The target is a diamine N-acetyltransferase from Oxalobacteraceae.

Target sequence: MSSNVTLEEITGHNFEAFMEMELPEHQRDFIASNAFSIAQAKFYADYIPRGICCDGEPAGFLLYDRQSNDNPGEYGIYRFMVDFPRQGQGIGRRAMALLLDELKAKPDVKLITICYKPGNVAARTFYQSFGFEETGLDEIGEMIAAIKVAA

Starting minibinder sequence: ERRRRRATDAGDPFELVRVYPGETDDPERPRRVFEFRRREDGRLRTFALESDPDGDLVFYELPR

Predicted starting complex, target first:
Amino acid sequence: MSSNVTLEEITGHNFEAFMEMELPEHQRDFIASNAFSIAQAKFYADYIPRGICCDGEPAGFLLYDRQSNDNPGEYGIYRFMVDFPRQGQGIGRRAMALLLDELKAKPDVKLITICYKPGNVAARTFYQSFGFEETGLDEIGEMIAAIKVAA
Amino acid sequence: ERRRRRATDAGDPFELVRVYPGETDDPERPRRVFEFRRREDGRLRTFALESDPDGDLVFYELPR
């Protein structure tokens, strides 16, 4: 039986489960904590956090900005992680495919971007496999990669 | 406007210094307390994250 991966809203009923997720030590310096990200989403109205669930159970977390760089139609994926015990099961690939389908369906979408530290080699390979093309480093040294979406 | 959108917390005006369970008489409505430090002046600001009765996630600053 295939695992069912879904993207869910972060609610008063589930937020602790997502905040308690863990990354392997070597990944912790590459991405902000889920707790920080959930709080950021309460400060910044355009930050959209989503839970990644597998068969109804919390399995990962993502956050995107629906108006990255204050540019209409630009969606920036800032956080994307799979809980450490759940890694290696294809959940991340399924979740990213779901997210990209959702974002490409937005009526205003023109560009989908992702950011990561250049030393995160696994992230680079992973995002490239979805068609993200690197566009260069930003002012704090994070790589930006993009998918252009036809209107 | 100087908002920066990053994979890490670098460039955010606030640093999260700790998160802990808040006091609650209702275990069905969990509460987490966030302590942020404003990078500009080091001043701490404290916020609560909890469920309202409808299951919506609410976030508000705690009084001093």

All structures here, and all verdicts on whether a replacement helps, harms or maintains binding, are computed rather than measured.

The first variant, R2K+A7S+F14L, comes out far ahead of the starting design in the prediction. Binder loop residue S7 keeps alanine's contacts, while its hydroxyl adds hydrogen bonds to target E142 and the backbone of target F30; neighbouring binder T8 gives up its bonds to E142. The new K2 settles against target N69 and D70, and L14, on the first strand, reaches target F43. Any of these could contribute, and all are carried forward in the parent, the design on which further replacements are made.

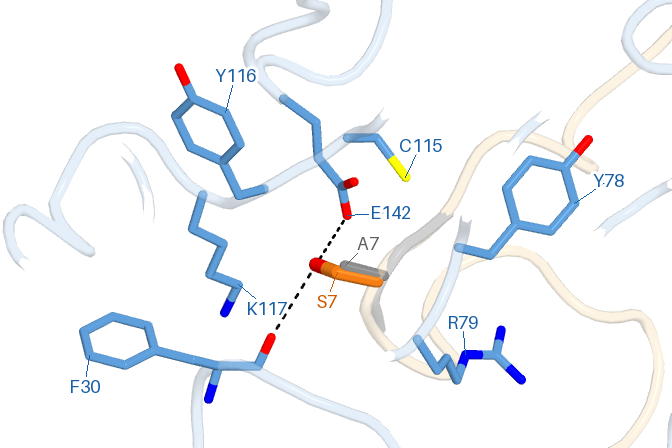
A7S, with the old side chain in gray, the new one in orange, and target residues including F30, R79, C115 and E142 in blue. Throughout, dashed lines are the polar contacts of just the one model drawn; a bond that most other predictions lack is treated as absent in the text.

F34G is predicted to weaken binding. In the parent, this second-strand phenylalanine covers a hydrophobic patch formed by target M19, A35 and A39. Glycine has no side chain to fill that space. Binder L14 picks up contacts nearby, but they apparently cannot make up for the missing ring, and F34 stays.

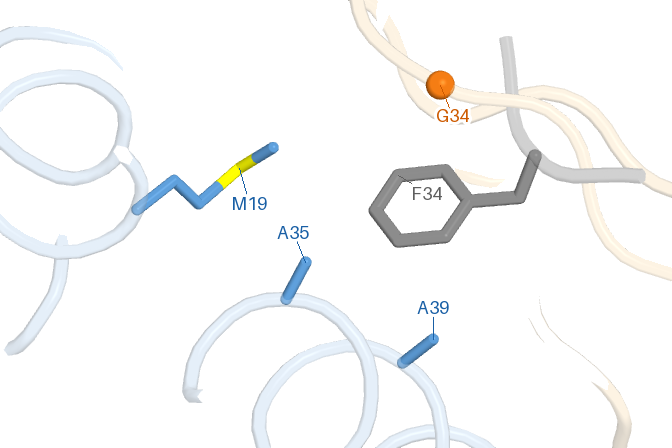
F34G beside target M19, A35 and A39.

With R6S+R32Y, predicted affinity is higher, and this variant becomes the parent. Binder S6 trades arginine's contact with target I140 for a hydrogen bond to target E142. On the second strand, Y32 still lies against target F15, E16 and M19, with a hydrogen bond to E16 in place of salt bridges to E16 and E20. An aromatic ring with a polar tip plausibly suits this partly oily, partly acidic surface, though either replacement could account for the gain.

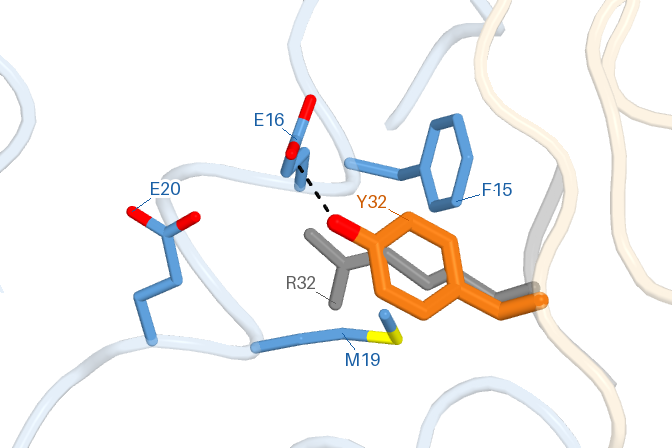
R32Y among target F15, E16, M19 and E20.

K2S+F59D is expected to be a much weaker binder and is discarded. On the fourth strand, F59 rests on target A39, K42 and F43. Aspartate forms a salt bridge with K42 but abandons the hydrophobic neighbours, probably a poor exchange. Binder S2 also loses lysine's contact with target D70, so the cost may be shared.

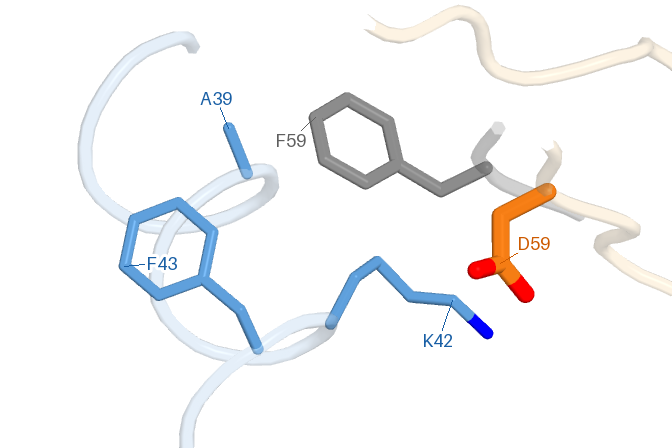
F59D with target A39, K42 and F43.

R3E+L16F+F34A falls far behind in the prediction, leaving the parent unchanged. Binder E3 adds contact with target Y47, and the bulkier F16 adds target S33. Alanine at position 34, however, lets go of target M19, A35 and A39, a patch that binder V19 only partly takes over. As with F34G, the lost ring is a likely cause, although it is not isolated here.

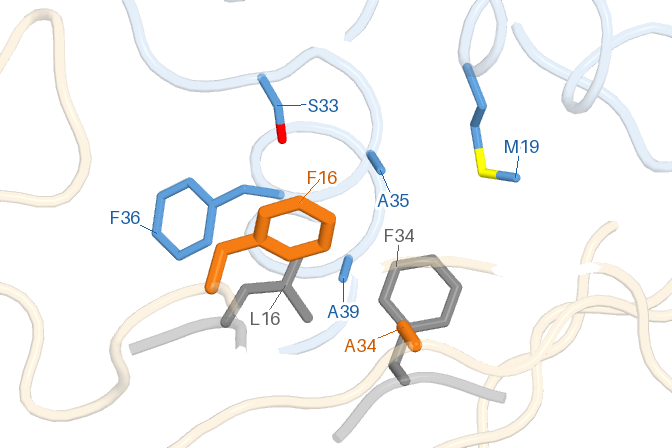
L16F+F34A facing target M19, S33, A35, F36 and A39.

Predicted affinity is much lower for K2R+D9L+Y32H, which is not kept. Binder position 2 moves from target D70 to target E139, while binder R4 and R5 lose their salt bridges to target E139 and E74. The new L9 adds contact with target A32, and H32 retains tyrosine's partners. Disturbed charge pairing along the loop may matter, but the contacts do not clearly explain so large a drop.

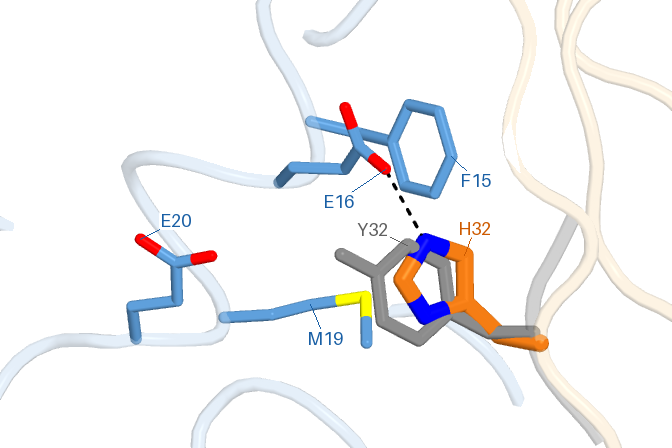
Y32H next to target F15, E16, M19 and E20.

P30L+Y32R+F47L is predicted to weaken binding greatly, so the parent stands. Binder L30 still meets target F15 and E16, L47 still meets target F43, and R32 recovers its salt bridges to target E16 and E20. These contacts offer little explanation. Losing proline's rigidity or the broad aromatic faces could be costly even when the partners stay the same.

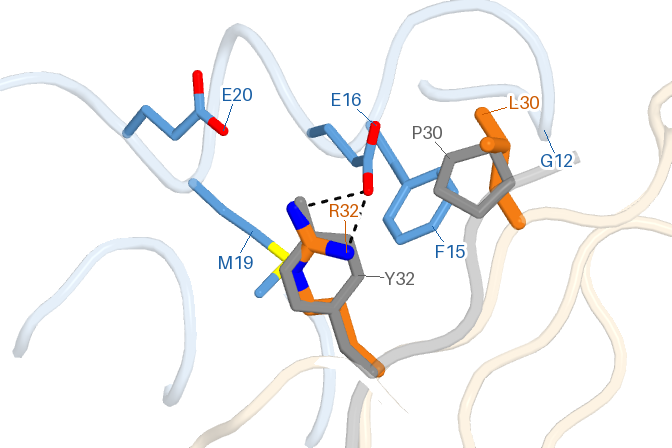
P30L+Y32R near target G12, F15, E16, M19 and E20.

F47L alone comes out behind in the prediction and is also set aside. Either side chain at this third-strand position touches target F43, but leucine cannot pair ring with ring, which may be the difference. Binder T8 and L57 also lose packing against target I31 and K42, respectively. The drop is smaller than in the previous variant, suggesting that P30L, Y32R or both did additional harm there.

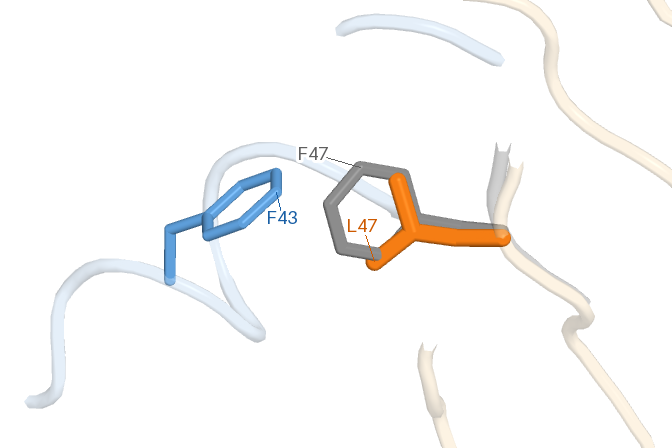
F47L opposite target F43.

D12M lowers predicted affinity, and the parent keeps its aspartate. This binder loop residue lies against target F36 and hydrogen-bonds to target Q40 and Y44. Methionine preserves the packing but loses the hydrogen bonds. The site seems to reward a polar group, since new salt bridges from binder R3 to target D46 and D65 do not rescue the variant.

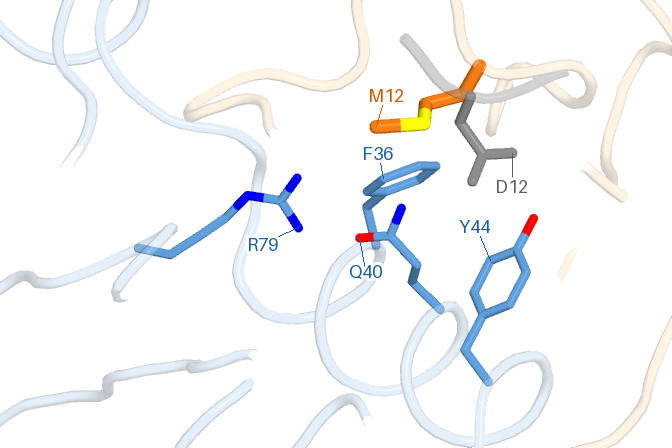
D12M with target F36, Q40, Y44 and R79.

L14Y leaves predicted binding about the same. The binder's leucine contacts target F43, whereas tyrosine only grazes target F36, and binder D12 gains packing against target Y44. The contact between position 14 and F43 therefore looks dispensable. With no clear benefit from tyrosine, L14 remains.

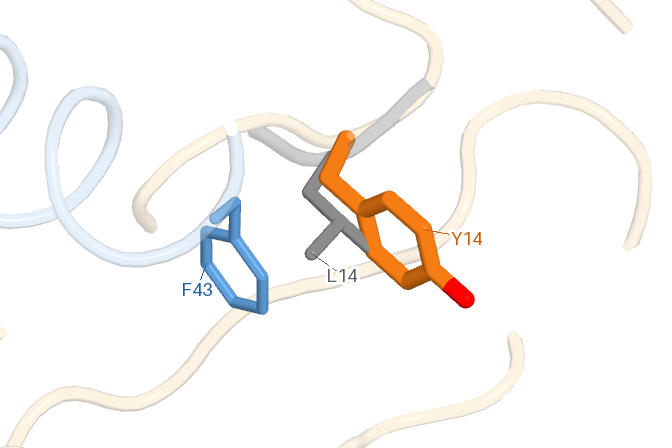
L14Y and target F43.

For R4Y+S51L, the prediction is much weaker binding, and neither replacement is adopted. Binder R4 pairs with target E139 and leans on target I140; tyrosine gives up both and makes a backbone hydrogen bond to target Y47. Binder R3, T8 and D12 lose contacts too, suggesting a wider disturbance of the loop. On the third strand, L51 touches target G12 as serine did, although its extra bulk could also contribute.

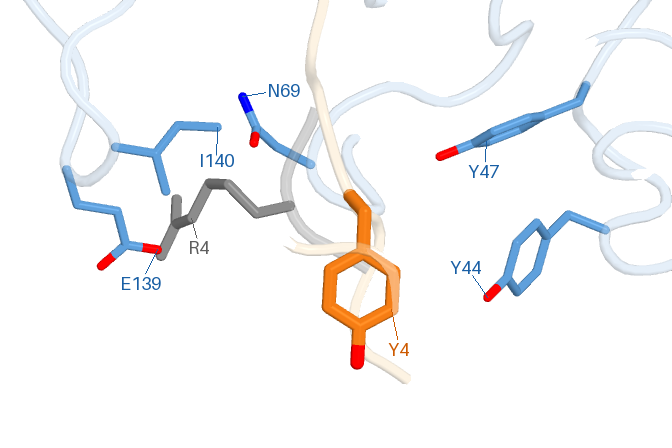
R4Y with target Y44, Y47, N69, E139 and I140.

D56S comes out level with the parent in the prediction. Both aspartate and serine at this fourth-strand position merely brush target G12, so there is probably little interaction to gain or lose. The parent retains D56.

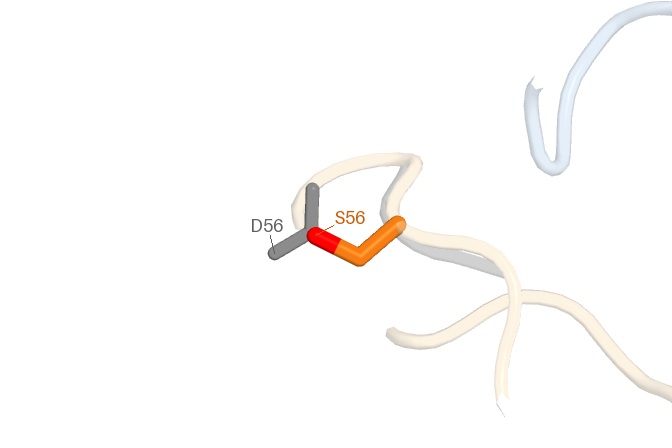
D56S, with no target residue near enough to be drawn.

R3K+S7R+P30I is expected to be a weaker binder and is dropped. Binder S7 sits in a network involving target F30, A32, R79, C115 and E142. Arginine, probably too large for that space, only skims target I31 and A32. This is the most conspicuous loss, but binder K3 also releases target Y44, and I30 removes proline's constraint while keeping its contacts.

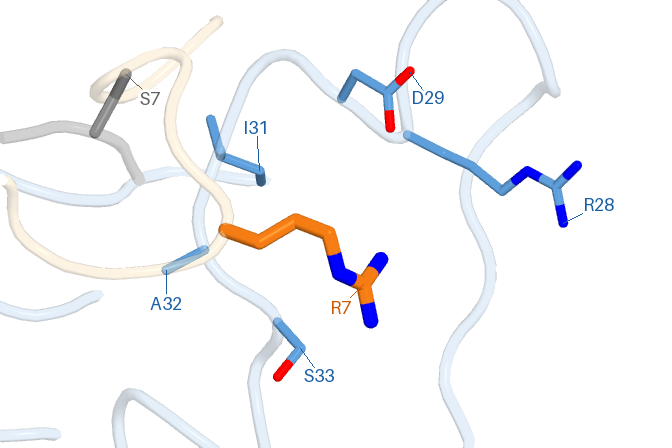
S7R, with the old binder laid onto the new pose, near target R28, D29, I31, A32 and S33.

S7N on its own is predicted to weaken binding, so serine stays. Asparagine preserves the bonds made by the binder's backbone here, along with the contact to target C115. Its side chain, however, bonds to the backbone of target Y78 instead of to target F30 and E142. Polarity alone appears insufficient: serine's short hydroxyl seems to have the reach this site prefers.

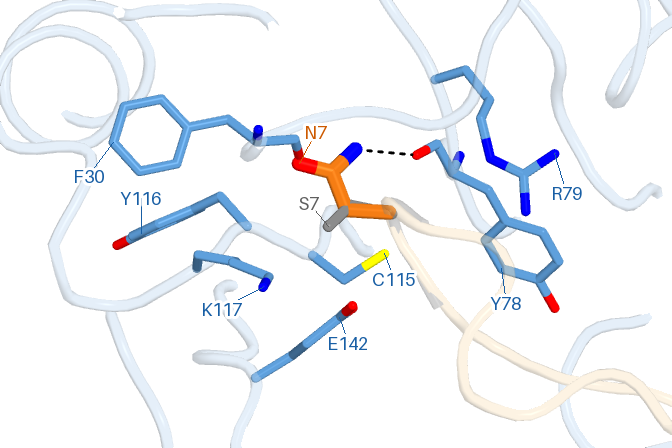
S7N surrounded by target F30, Y78, R79, C115 and E142.

R3P is predicted to strengthen binding and joins the parent. Proline keeps the contact with target Y44 and adds packing and a backbone hydrogen bond to target Y47. Next door, binder K2 gains contact with target D46, a salt bridge to target D65 and a hydrogen bond to the backbone of target Q67. Proline restricts backbone motion and may hold the lysine toward this acidic patch. The gain comes despite binder D12 losing its bond to target Y44 and binder F36 leaving target A39.

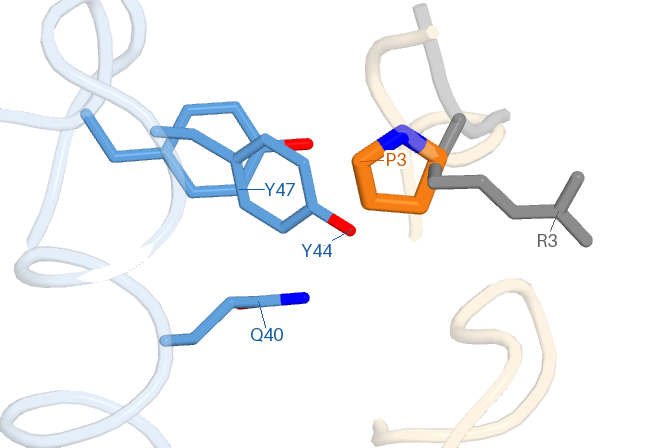
R3P beside target Q40, Y44 and Y47.

E1D+K2D+D56E comes out behind in the prediction and is not retained. Binder K2 forms salt bridges with target D46, D65 and D70, whereas aspartate finds no stable partner, probably because like charges repel. Binder P3 also slips off target Y44 and Y47. Binder positions 1 and 56 hardly engage the target before or after, making the charge reversal the likeliest cause, though it is not tested alone.

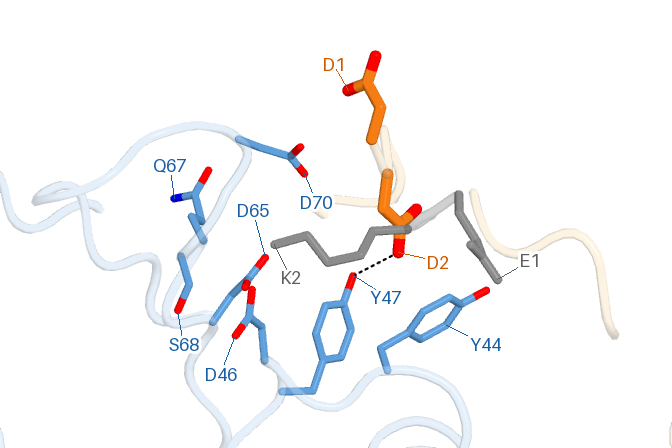
E1D+K2D with target residues including Y44, D46, Y47, D65 and D70.

The best design overall carries R2K+R3P+R6S+A7S+F14L+R32Y. It comes out far ahead of the start in the prediction, with a confidently modelled interface.

Final sequence: EKPRRSSTDAGDPLELVRVYPGETDDPERPRYVFEFRRREDGRLRTFALESDPDGDLVFYELPR

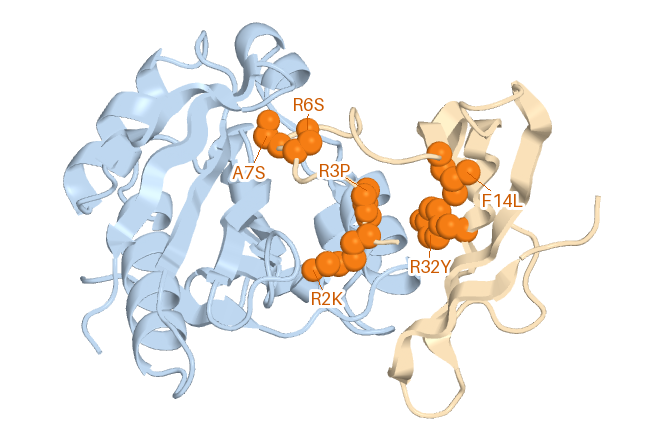
The final complex, with the target in pale blue, the binder in pale orange and the side chains that differ from the start as orange spheres.

Against this target, the predictions favor a closely fitted polar loop alongside a hydrophobic sheet. In the binder's loop, they favor positive side chains at position 2, facing target D46, D65 and D70, and at positions 4 and 5, facing target E139 and E74. Proline suits position 3, against target Y44 and Y47. Serine suits position 7, and perhaps 6, near target E142, while aspartate at 12 supplies a hydrogen bond to target Q40.

On the binder's strands, they favor phenylalanine at 34, over target M19, A35 and A39, and at 47 and probably 59, around target F43. Tyrosine at 32 appears to fit target F15, E16 and M19. The evidence is clearest for binder P3, S7, D12, F34 and F47, each tested by a lone replacement, while positions 14 and 56 show some tolerance. The predictions argue against shrinking the aromatic side chains at 34 and 47, enlarging residue 7, removing the polar group at 12, or pointing a negative charge at the target's acidic patch.